# Mutating a minibinder against a CatB-related O-acetyltransferase

The target is a CatB-related O-acetyltransferase from Nevskiales.

Target sequence: MVTTLGHDVWVGAGAFIRRGVTVGDGAIVAAHAVVTKDVPPYSIVVGNPARVLRLRTRETLIERLLALQWWRFDLTPHKADLDFTNLPACVETLEARLAQNQLQLLTPPTWQLTRANGRFSSQALSQPLYS

Starting binder: NVMGNPAVAFVAQLNQALDQGPVRVSDRQLRRAQRVLRRMLRDPAIRDPEDRAIVREHLRVLREILSQ

Predicted structure:
């Protein structure tokens, strides 16, 4: 049983995530939430047991964010043109730049981490955290 | 108090999850948390020695993970 923290995930102070849960990309786990089941992408979960309070944004935009998987790209040269308080505009800009081959892959590793006998070990994964 | 900071909370939850078993996580999130924690140690508004010790301990954990 492997716990998975997706890309762009926020976990609030004092939250508990049960072993083997997948916290989907872009999800927010509220402070003190007790997560016993998988958290859908771009959802906000609260409470004990945690339940979906709402989505971070509209479902159609979530679909585009998940298709884009913006965390794959080096956004440093594009930051001046991205205002993350306006997600629809960000997605439109990034989709246009992808279509014009203006986004460079960052290829950050994804890790499986273990701790045994007080020592950490890490293994690079050959595939995304989940598909 | 610094325990409410998103980077501190993320590292605390990563630690707690690692106590239960293996964890899958992106390098991007680990490095983002590291950058925030480093910035906190340079922030003159964070003066409480206990708060600074908390930030240093969480940063130490990230450095150990990333140095593998």
């Amino acid at each position: 049983m492997v716990t998975t923290l997706g890309h762009d995930v926020w976990v609030g102070a004092g939250a508990f995530i049960r072993r083997g849960v997948t916290v989907g990309d872009g999800a927010i786990v509220a402070a003190h939430a007790v997560v016993t089941k998988d958290v859908p992408p771009y959802s906000i979960v609260v409470g004990n047991p945690a339940r979906v309070l709402r989505l971070r944004t509209r479902e159609t935009l979530i679909e585009r964010l998940l298709a884009l998987q913006w965390w794959r790209f080096d956004l440093t040269p594009h930051k001046a043109d991205l205002d993350f308080t306006n997600l629809p505009a960000c997605v439109e800009t990034l989709e246009a730049r992808l279509a014009q081959n203006q986004l460079q892959l960052l290829t950050p590793p994804t890790w499986q981490l273990t701790r045994a006998n007080g020592r950490f070990s890490s293994q690079a994964l050959s595939q995304p955290l989940y598909s | 108090n610094v325990m409410g900071n998103p980077a501190v909370a993320f590292v605390a939850q990563l630690n707690q999850a690692l106590d239960q078993g293996p964890v899958r996580v992106s390098d991007r999130q680990l490095r983002r948390a590291q950058r925030v924690l480093r910035r906190m140690l340079r922030d003159p508004a964070i003066r409480d020695p206990e708060d600074r010790a908390i930030v240093r301990e969480h940063l130490r954990v990230l450095r150990e993970i990333l140095s593998q």

All structures and binding outcomes here come from computational prediction, not measurement.

## p.Gln68Leu

The binder's C-terminal Gln68 only grazes target Phe120, Ser121 and Ser122. Predicted binding is essentially unaffected by leucine, so the starting design remains the parent. Leu68 settles against all three, but this peripheral contact seems to add little.

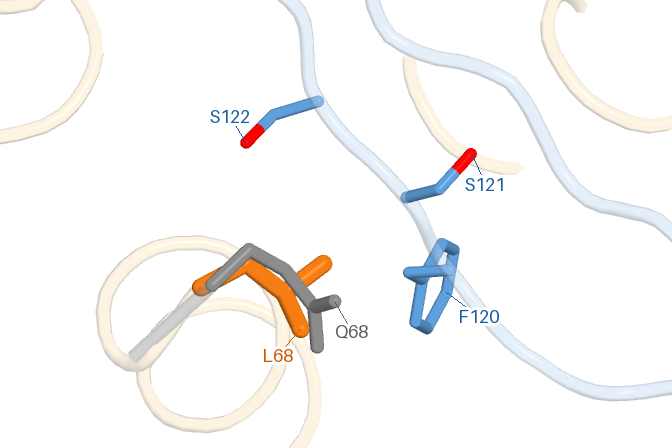
p.Gln68Leu beside target Phe120, Ser121 and Ser122, with the old side chain gray, the new one orange and target residues blue. In every panel, a dashed line is a polar contact in that particular model; only those that persist from model to model count as bonds in the text.

## p.Leu18Phe

Leu18, in the binder's first helix, rests against target Leu113, Thr114 and Phe120. Modelled binding after the mutation is far worse than the parent's. No reliable pose emerges, possibly because a rigid ring is too bulky here.

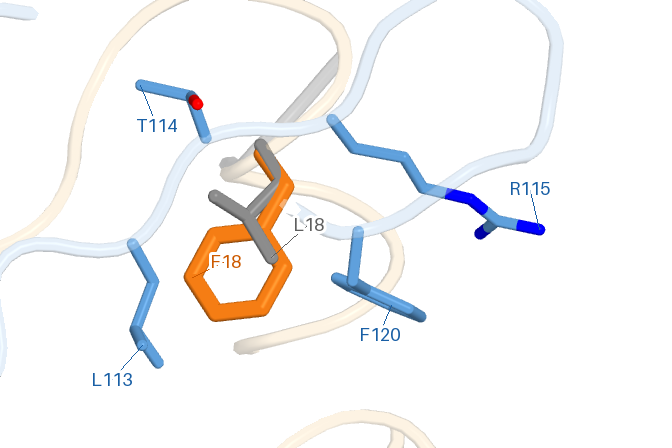
p.Leu18Phe with target Leu113, Thr114, Arg115 and Phe120.

## p.Gln29Trp

Gln29, in the binder's second helix, hydrogen-bonds to the backbone of target Val9. Bottom line on tryptophan: poorer predicted binding. The ring leans on target Asp8 instead, probably a poor exchange for that hydrogen bond.

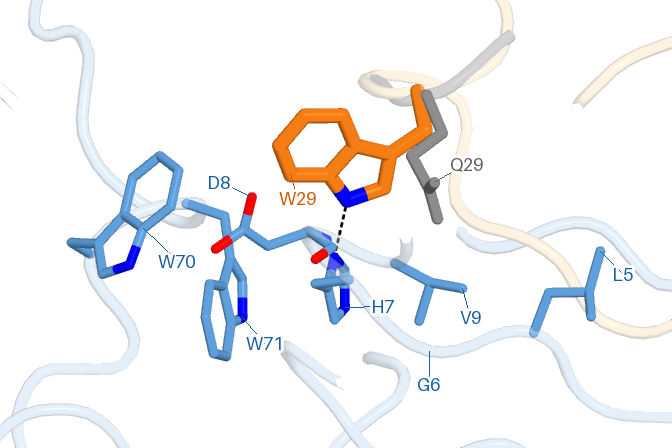
p.Gln29Trp near target His7, Asp8 and Val9.

## p.Pro6Ala/p.Phe10Leu/p.Arg24Thr/p.Asp27Glu

Binder Pro6 and Phe10 touch target Trp10 and Leu5, respectively. Arg24, on the binder's strand, pairs with the backbone of target Thr3 and Leu5 while reaching Val2, Thr4, Gln112, Leu125 and Leu129. Binder Asp27 holds target Pro109 and Trp111.

Versus the parent, this candidate is expected to bind far worse, and its placement is uncertain. Losing arginine's reach is a plausible cause, but four simultaneous mutations prevent assigning blame.

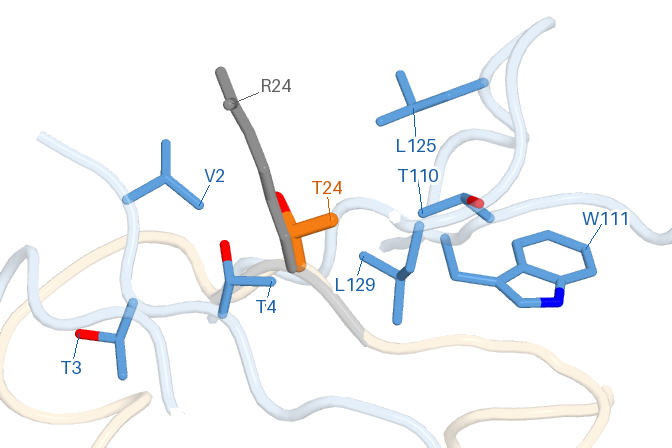
p.Arg24Thr with target Val2, Thr4, Leu125 and Leu129.

## p.Asn15Leu/p.Val25Tyr

Asn15, in the binder's first helix, hydrogen-bonds to target Arg115. Val25, on its strand, pairs with target Trp111 and touches Leu113. Predicted affinity comes out far behind the parent's, with no convincing complex. Tyrosine may crowd the strand pairing, though neither mutation is isolated.

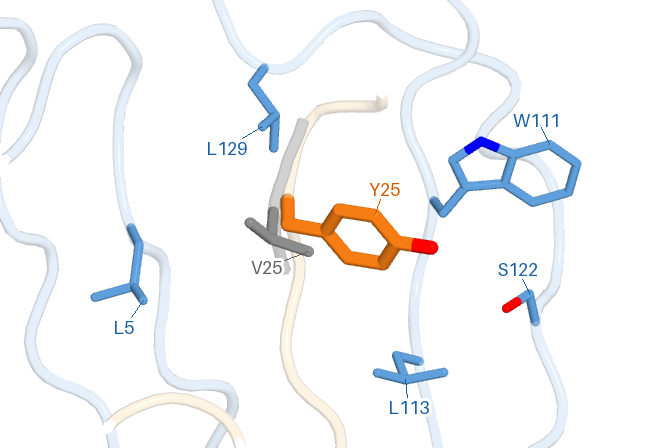
p.Val25Tyr among target Leu5, Trp111 and Leu113.

## p.Val25Glu

Here binder Val25, the neighbor of target Leu113, changes alone. Predicted binding is sharply diminished, and the model cannot place the binder with confidence. Burying a carboxylate among nonpolar side chains is likely costly.

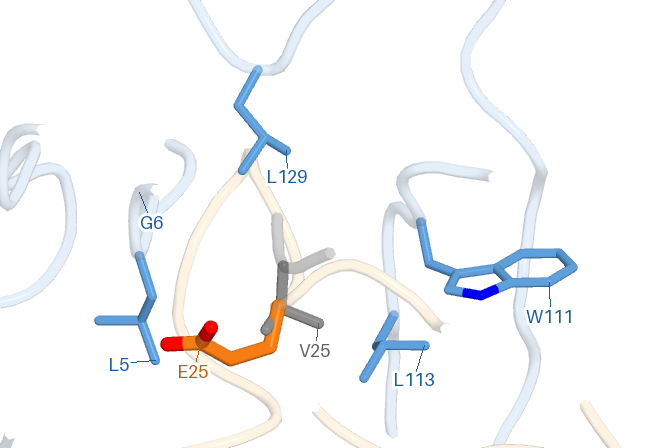
p.Val25Glu overlaid on the parent's pose, near target Leu5, Trp111 and Leu113.

## p.Arg28Gln

Arg28, in the binder's second helix, lies against target Trp71. Computed binding with glutamine is on par with the parent's, and the parent stays. Gln28 keeps the contact, suggesting that it needs no positive charge.

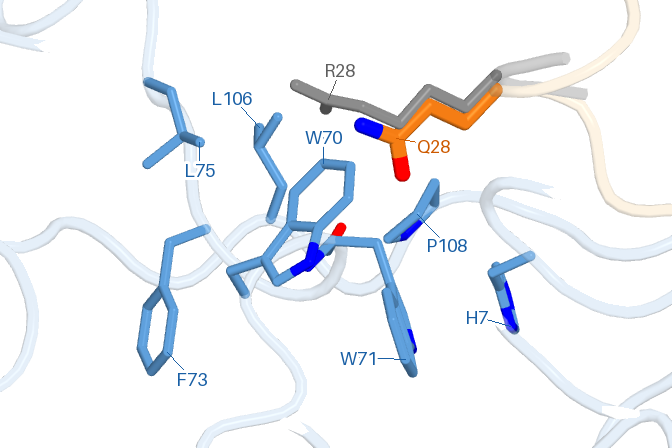
p.Arg28Gln near target Trp70, Trp71 and Phe73.

## p.Val23Gln

Val23, on the binder's strand, touches target Thr3 and pairs with the Leu113 backbone. The upshot is much poorer predicted binding, without a dependable pose. Valine's branched, nonpolar side chain probably supports this strand better than a flexible amide.

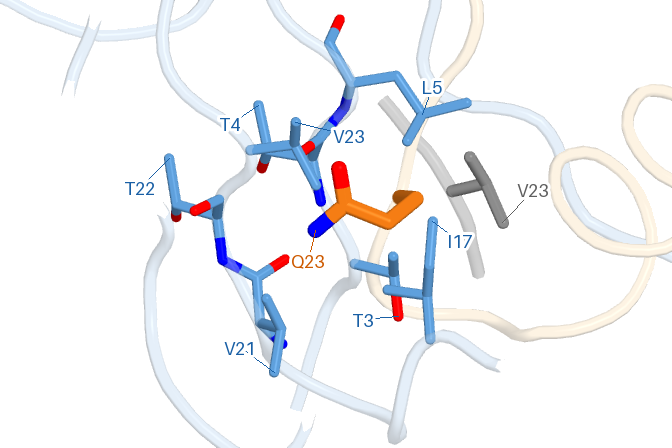
p.Val23Gln overlaid on the parent's pose, near target Thr3, Leu5 and Ile17.

## p.Asn15Ile/p.Glu64Gln

Binder Asn15 hydrogen-bonds to target Arg115, and Glu64, in the third helix, touches target Phe120. Versus the parent, this candidate is predicted to bind better, and it becomes the new parent.

Ile15 gives up the Arg115 bonds to lie against Phe120, while Gln64 keeps its contact and adds a hydrogen bond to the Phe120 backbone. Enclosing that aromatic residue more fully may explain the gain, though either mutation could be responsible.

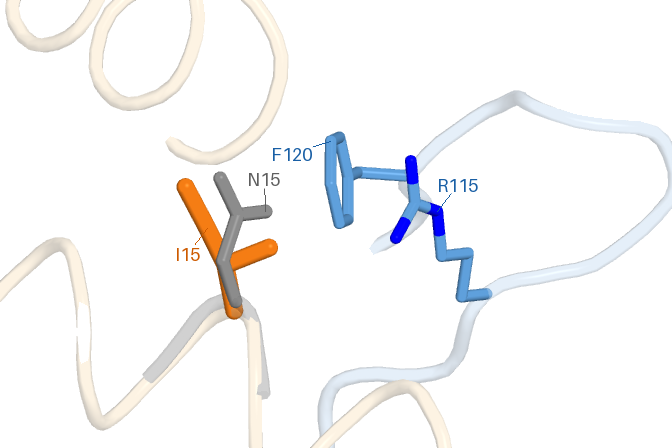
p.Asn15Ile with target Arg115 and Phe120.

## p.Ala9Gly/p.Leu18Met

In the binder's first helix, Ala9 touches target Gly12 and Ala13, and Leu18 meets target Leu113, Thr114 and Phe120. Modelled affinity falls behind the parent's. Gly9 merely brushes target Val11, Met18 loses Thr114, and binder Gln13 lets go of target Ala15. Thinner packing or a glycine-loosened helix could account for it.

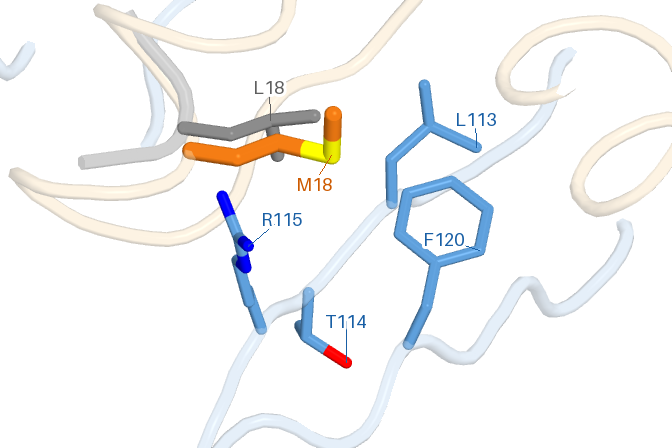
p.Leu18Met with target Leu113, Thr114 and Phe120.

## p.Ala17Met

Ala17, in the binder's first helix, has no consistent target contact. Predicted binding is enhanced by methionine, which is carried forward. Met17 reaches target Leu5 and Ile17, apparently filling a hydrophobic space that alanine is too short to occupy.

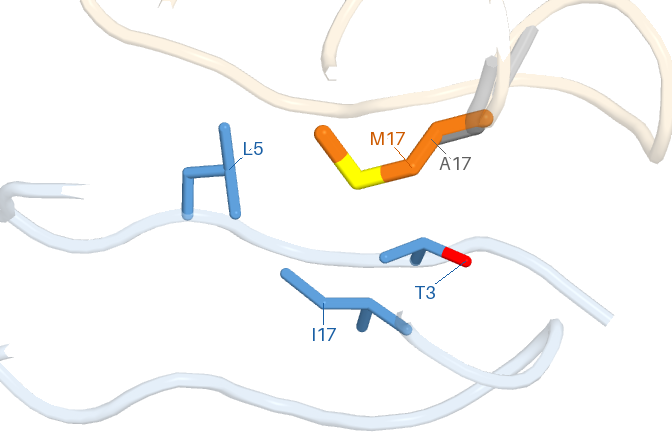
p.Ala17Met with target Thr3, Leu5 and Ile17.

## p.Ser26Met/p.Asp27Glu/p.Gln29Lys/p.Ile65Leu

Binder Ser26 and Gln29 touch target His7, with Gln29 also bonding to the Asp8 and Val9 backbone. Binder Asp27 holds target Pro109 and Trp111, and Ile65 rests on target Leu113 and Phe120. Computed binding is far worse than the parent's.

Met26 and Leu65 add contacts with target Pro108 and Ser121, respectively, but Glu27 lacks the Trp111 hydrogen bond and Lys29 retains only Val9. The lost polar contacts may outweigh the added packing.

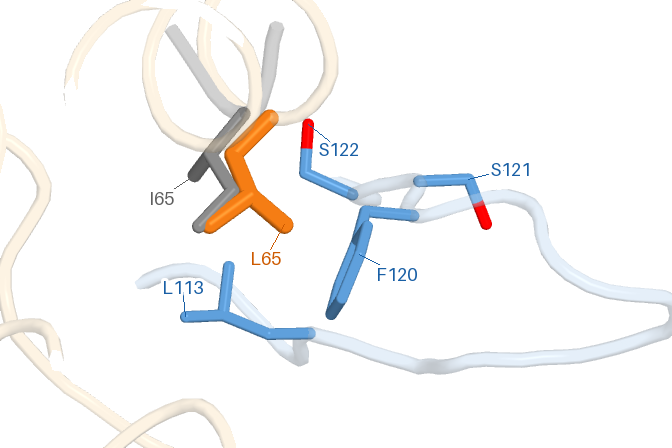
p.Ile65Leu with target Leu113, Phe120, Ser121 and Ser122.

## p.Asp27Glu

Asp27 opens the binder's second helix, hydrogen-bonding to target Pro109 and Trp111. Bottom line on glutamate alone: predicted binding is about the same, and the parent stays. Both bonds survive, so this mutation by itself is unlikely to explain the earlier setbacks that included it.

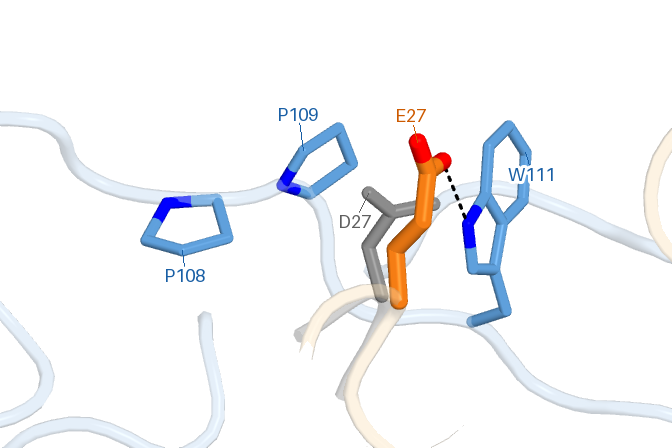
p.Asp27Glu with target Pro108, Pro109 and Trp111.

## p.Leu18Ile/p.Val25Ile

Binder Leu18 contacts target Leu113, Thr114 and Phe120, while Val25 sits against target Leu5 and Leu113. This candidate is expected to bind better than the parent and replaces it.

Ile18 additionally reaches target Arg115, Ile25 preserves valine's contacts, and binder Phe10 picks up target Trp10 and Val11. Modest aliphatic reshaping seems to suit these sites, although the two effects cannot be separated.

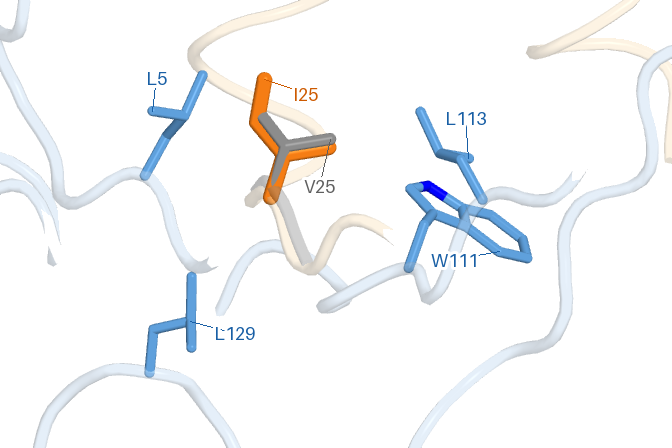
p.Val25Ile among target Leu5, Trp111 and Leu113.

## p.Arg32Asn/p.Val61Ile

Arg32, in the binder's second helix, forms a salt bridge with target Asp8, bonds to the Val9 backbone and lies against Trp10. Binder Val61 touches target Phe120. Predicted affinity comes out behind the parent's. Ile61 keeps its contact, whereas the short, neutral Asn32 loses all three, making it the likelier cause.

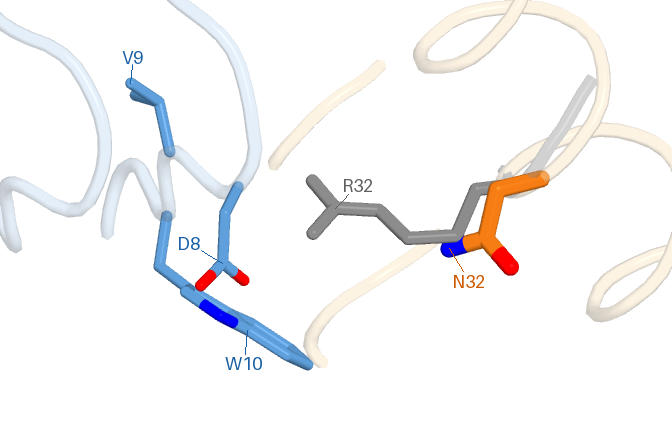
p.Arg32Asn with target Asp8, Val9 and Trp10.

## p.Leu14Tyr/p.Arg24Leu

Binder Leu14 touches target Leu113, and Arg24 stretches across target Val2, Thr4, Leu125 and Leu129 and hydrogen-bonds to Gln112. Modelled binding is greatly diminished, leaving no trustworthy pose. Tyrosine may be too large, or leucine may lack arginine's reach and polar tip.

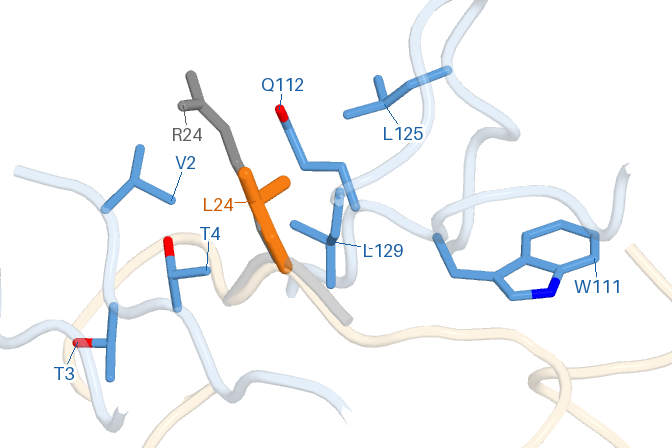
p.Arg24Leu near target Val2, Thr4, Gln112 and Leu125.

## p.Gln20Arg/p.Asp27Glu/p.Val36Met/p.Ile65Leu

Binder Gln20 touches target Phe16 and Arg19, Asp27 holds target Pro109 and Trp111, Val36 has no regular partner, and Ile65 meets target Leu113 and Phe120. Predicted binding is better than the parent's, and all four mutations are kept.

Arg20 retains target Phe16 and bonds to the Ile17 backbone, while Met36 reaches target Trp10. Glu27 and Leu65 preserve existing contacts, so positions 20 and 36 are the likelier contributors, even though binder Gln13 loses two hydrogen bonds.

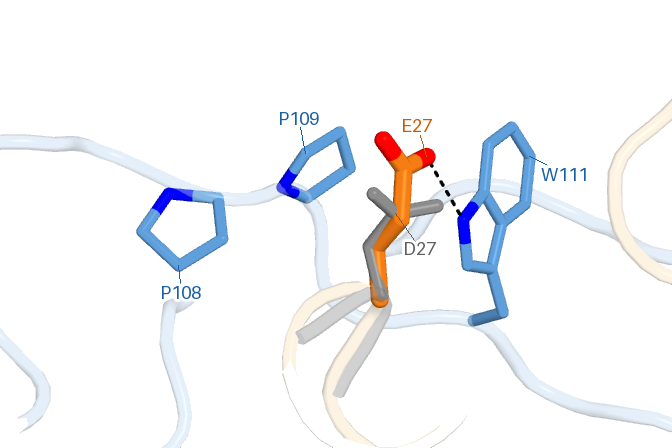
p.Asp27Glu beside target Pro108, Pro109 and Trp111.

## p.Phe10Lys/p.Gln68Leu

Binder Phe10 covers target Leu5 and Val11, and Gln68 now touches target Trp111. The verdict is much poorer predicted binding. Lys10 bonds to the target's Val9 backbone but abandons the hydrophobic patch, while Leu68 shifts to target Phe120, Ser121 and Ser122. Since p.Gln68Leu is neutral on an earlier parent, losing phenylalanine is the stronger suspect.

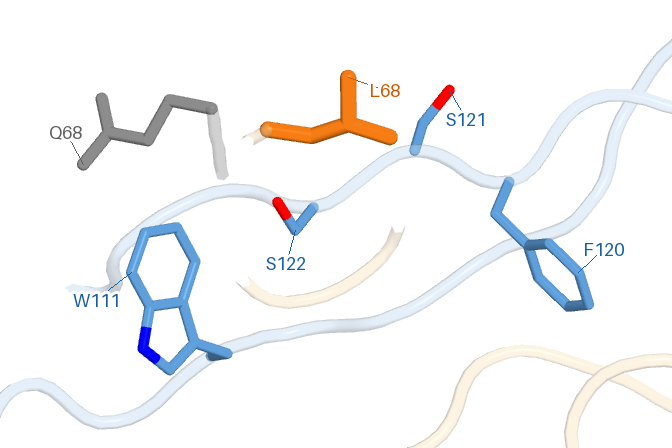
p.Gln68Leu with target Trp111, Phe120, Ser121 and Ser122.

## The resulting design

The best candidate carries p.Asn15Ile/p.Ala17Met/p.Leu18Ile/p.Gln20Arg/p.Val25Ile/p.Asp27Glu/p.Val36Met/p.Glu64Gln/p.Ile65Leu. It has a confidently modelled interface and is predicted to bind far better than the starting design.

Final binder: NVMGNPAVAFVAQLIQMIDRGPVRISERQLRRAQRMLRRMLRDPAIRDPEDRAIVREHLRVLRQLLSQ

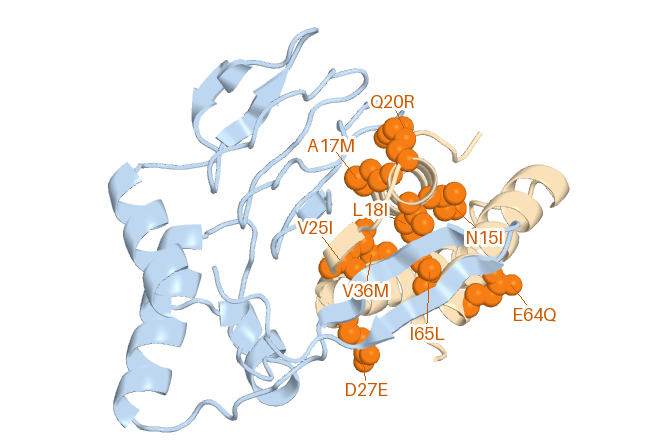
The final complex, with the target pale blue, the binder pale orange and side chains that differ from the start as orange spheres.

## What this target wants from a binder

The predictions favor a binder strand at positions 23–25 that pairs with target Thr3 and Leu5 on one side and Trp111 and Leu113 on the other. It does best with Val23, the long Arg24 and a branched aliphatic residue at 25.

Around that strand, the models favor nonpolar coverage. Binder Phe10 and Met17 cover target Leu5, while Leu14, Ile15, Ile18, Val61 and Leu65 surround target Leu113 and Phe120. Met17 is the only gain traced to a single mutation.

Along the target's His7–Trp10 loop, they favor binder Gln29 and Arg32 for hydrogen bonds and a salt bridge to target Asp8. Binder position 27 accepts either acidic residue, and 28 and 68 show some tolerance.

The predictions argue against phenylalanine at binder position 18, tryptophan at 29, glutamine at 23 and glutamate at 25. With less certainty, since these appear only in combinations, they also disfavor tyrosine at 14 or 25, lysine at 10, and shortening Arg24 or Arg32.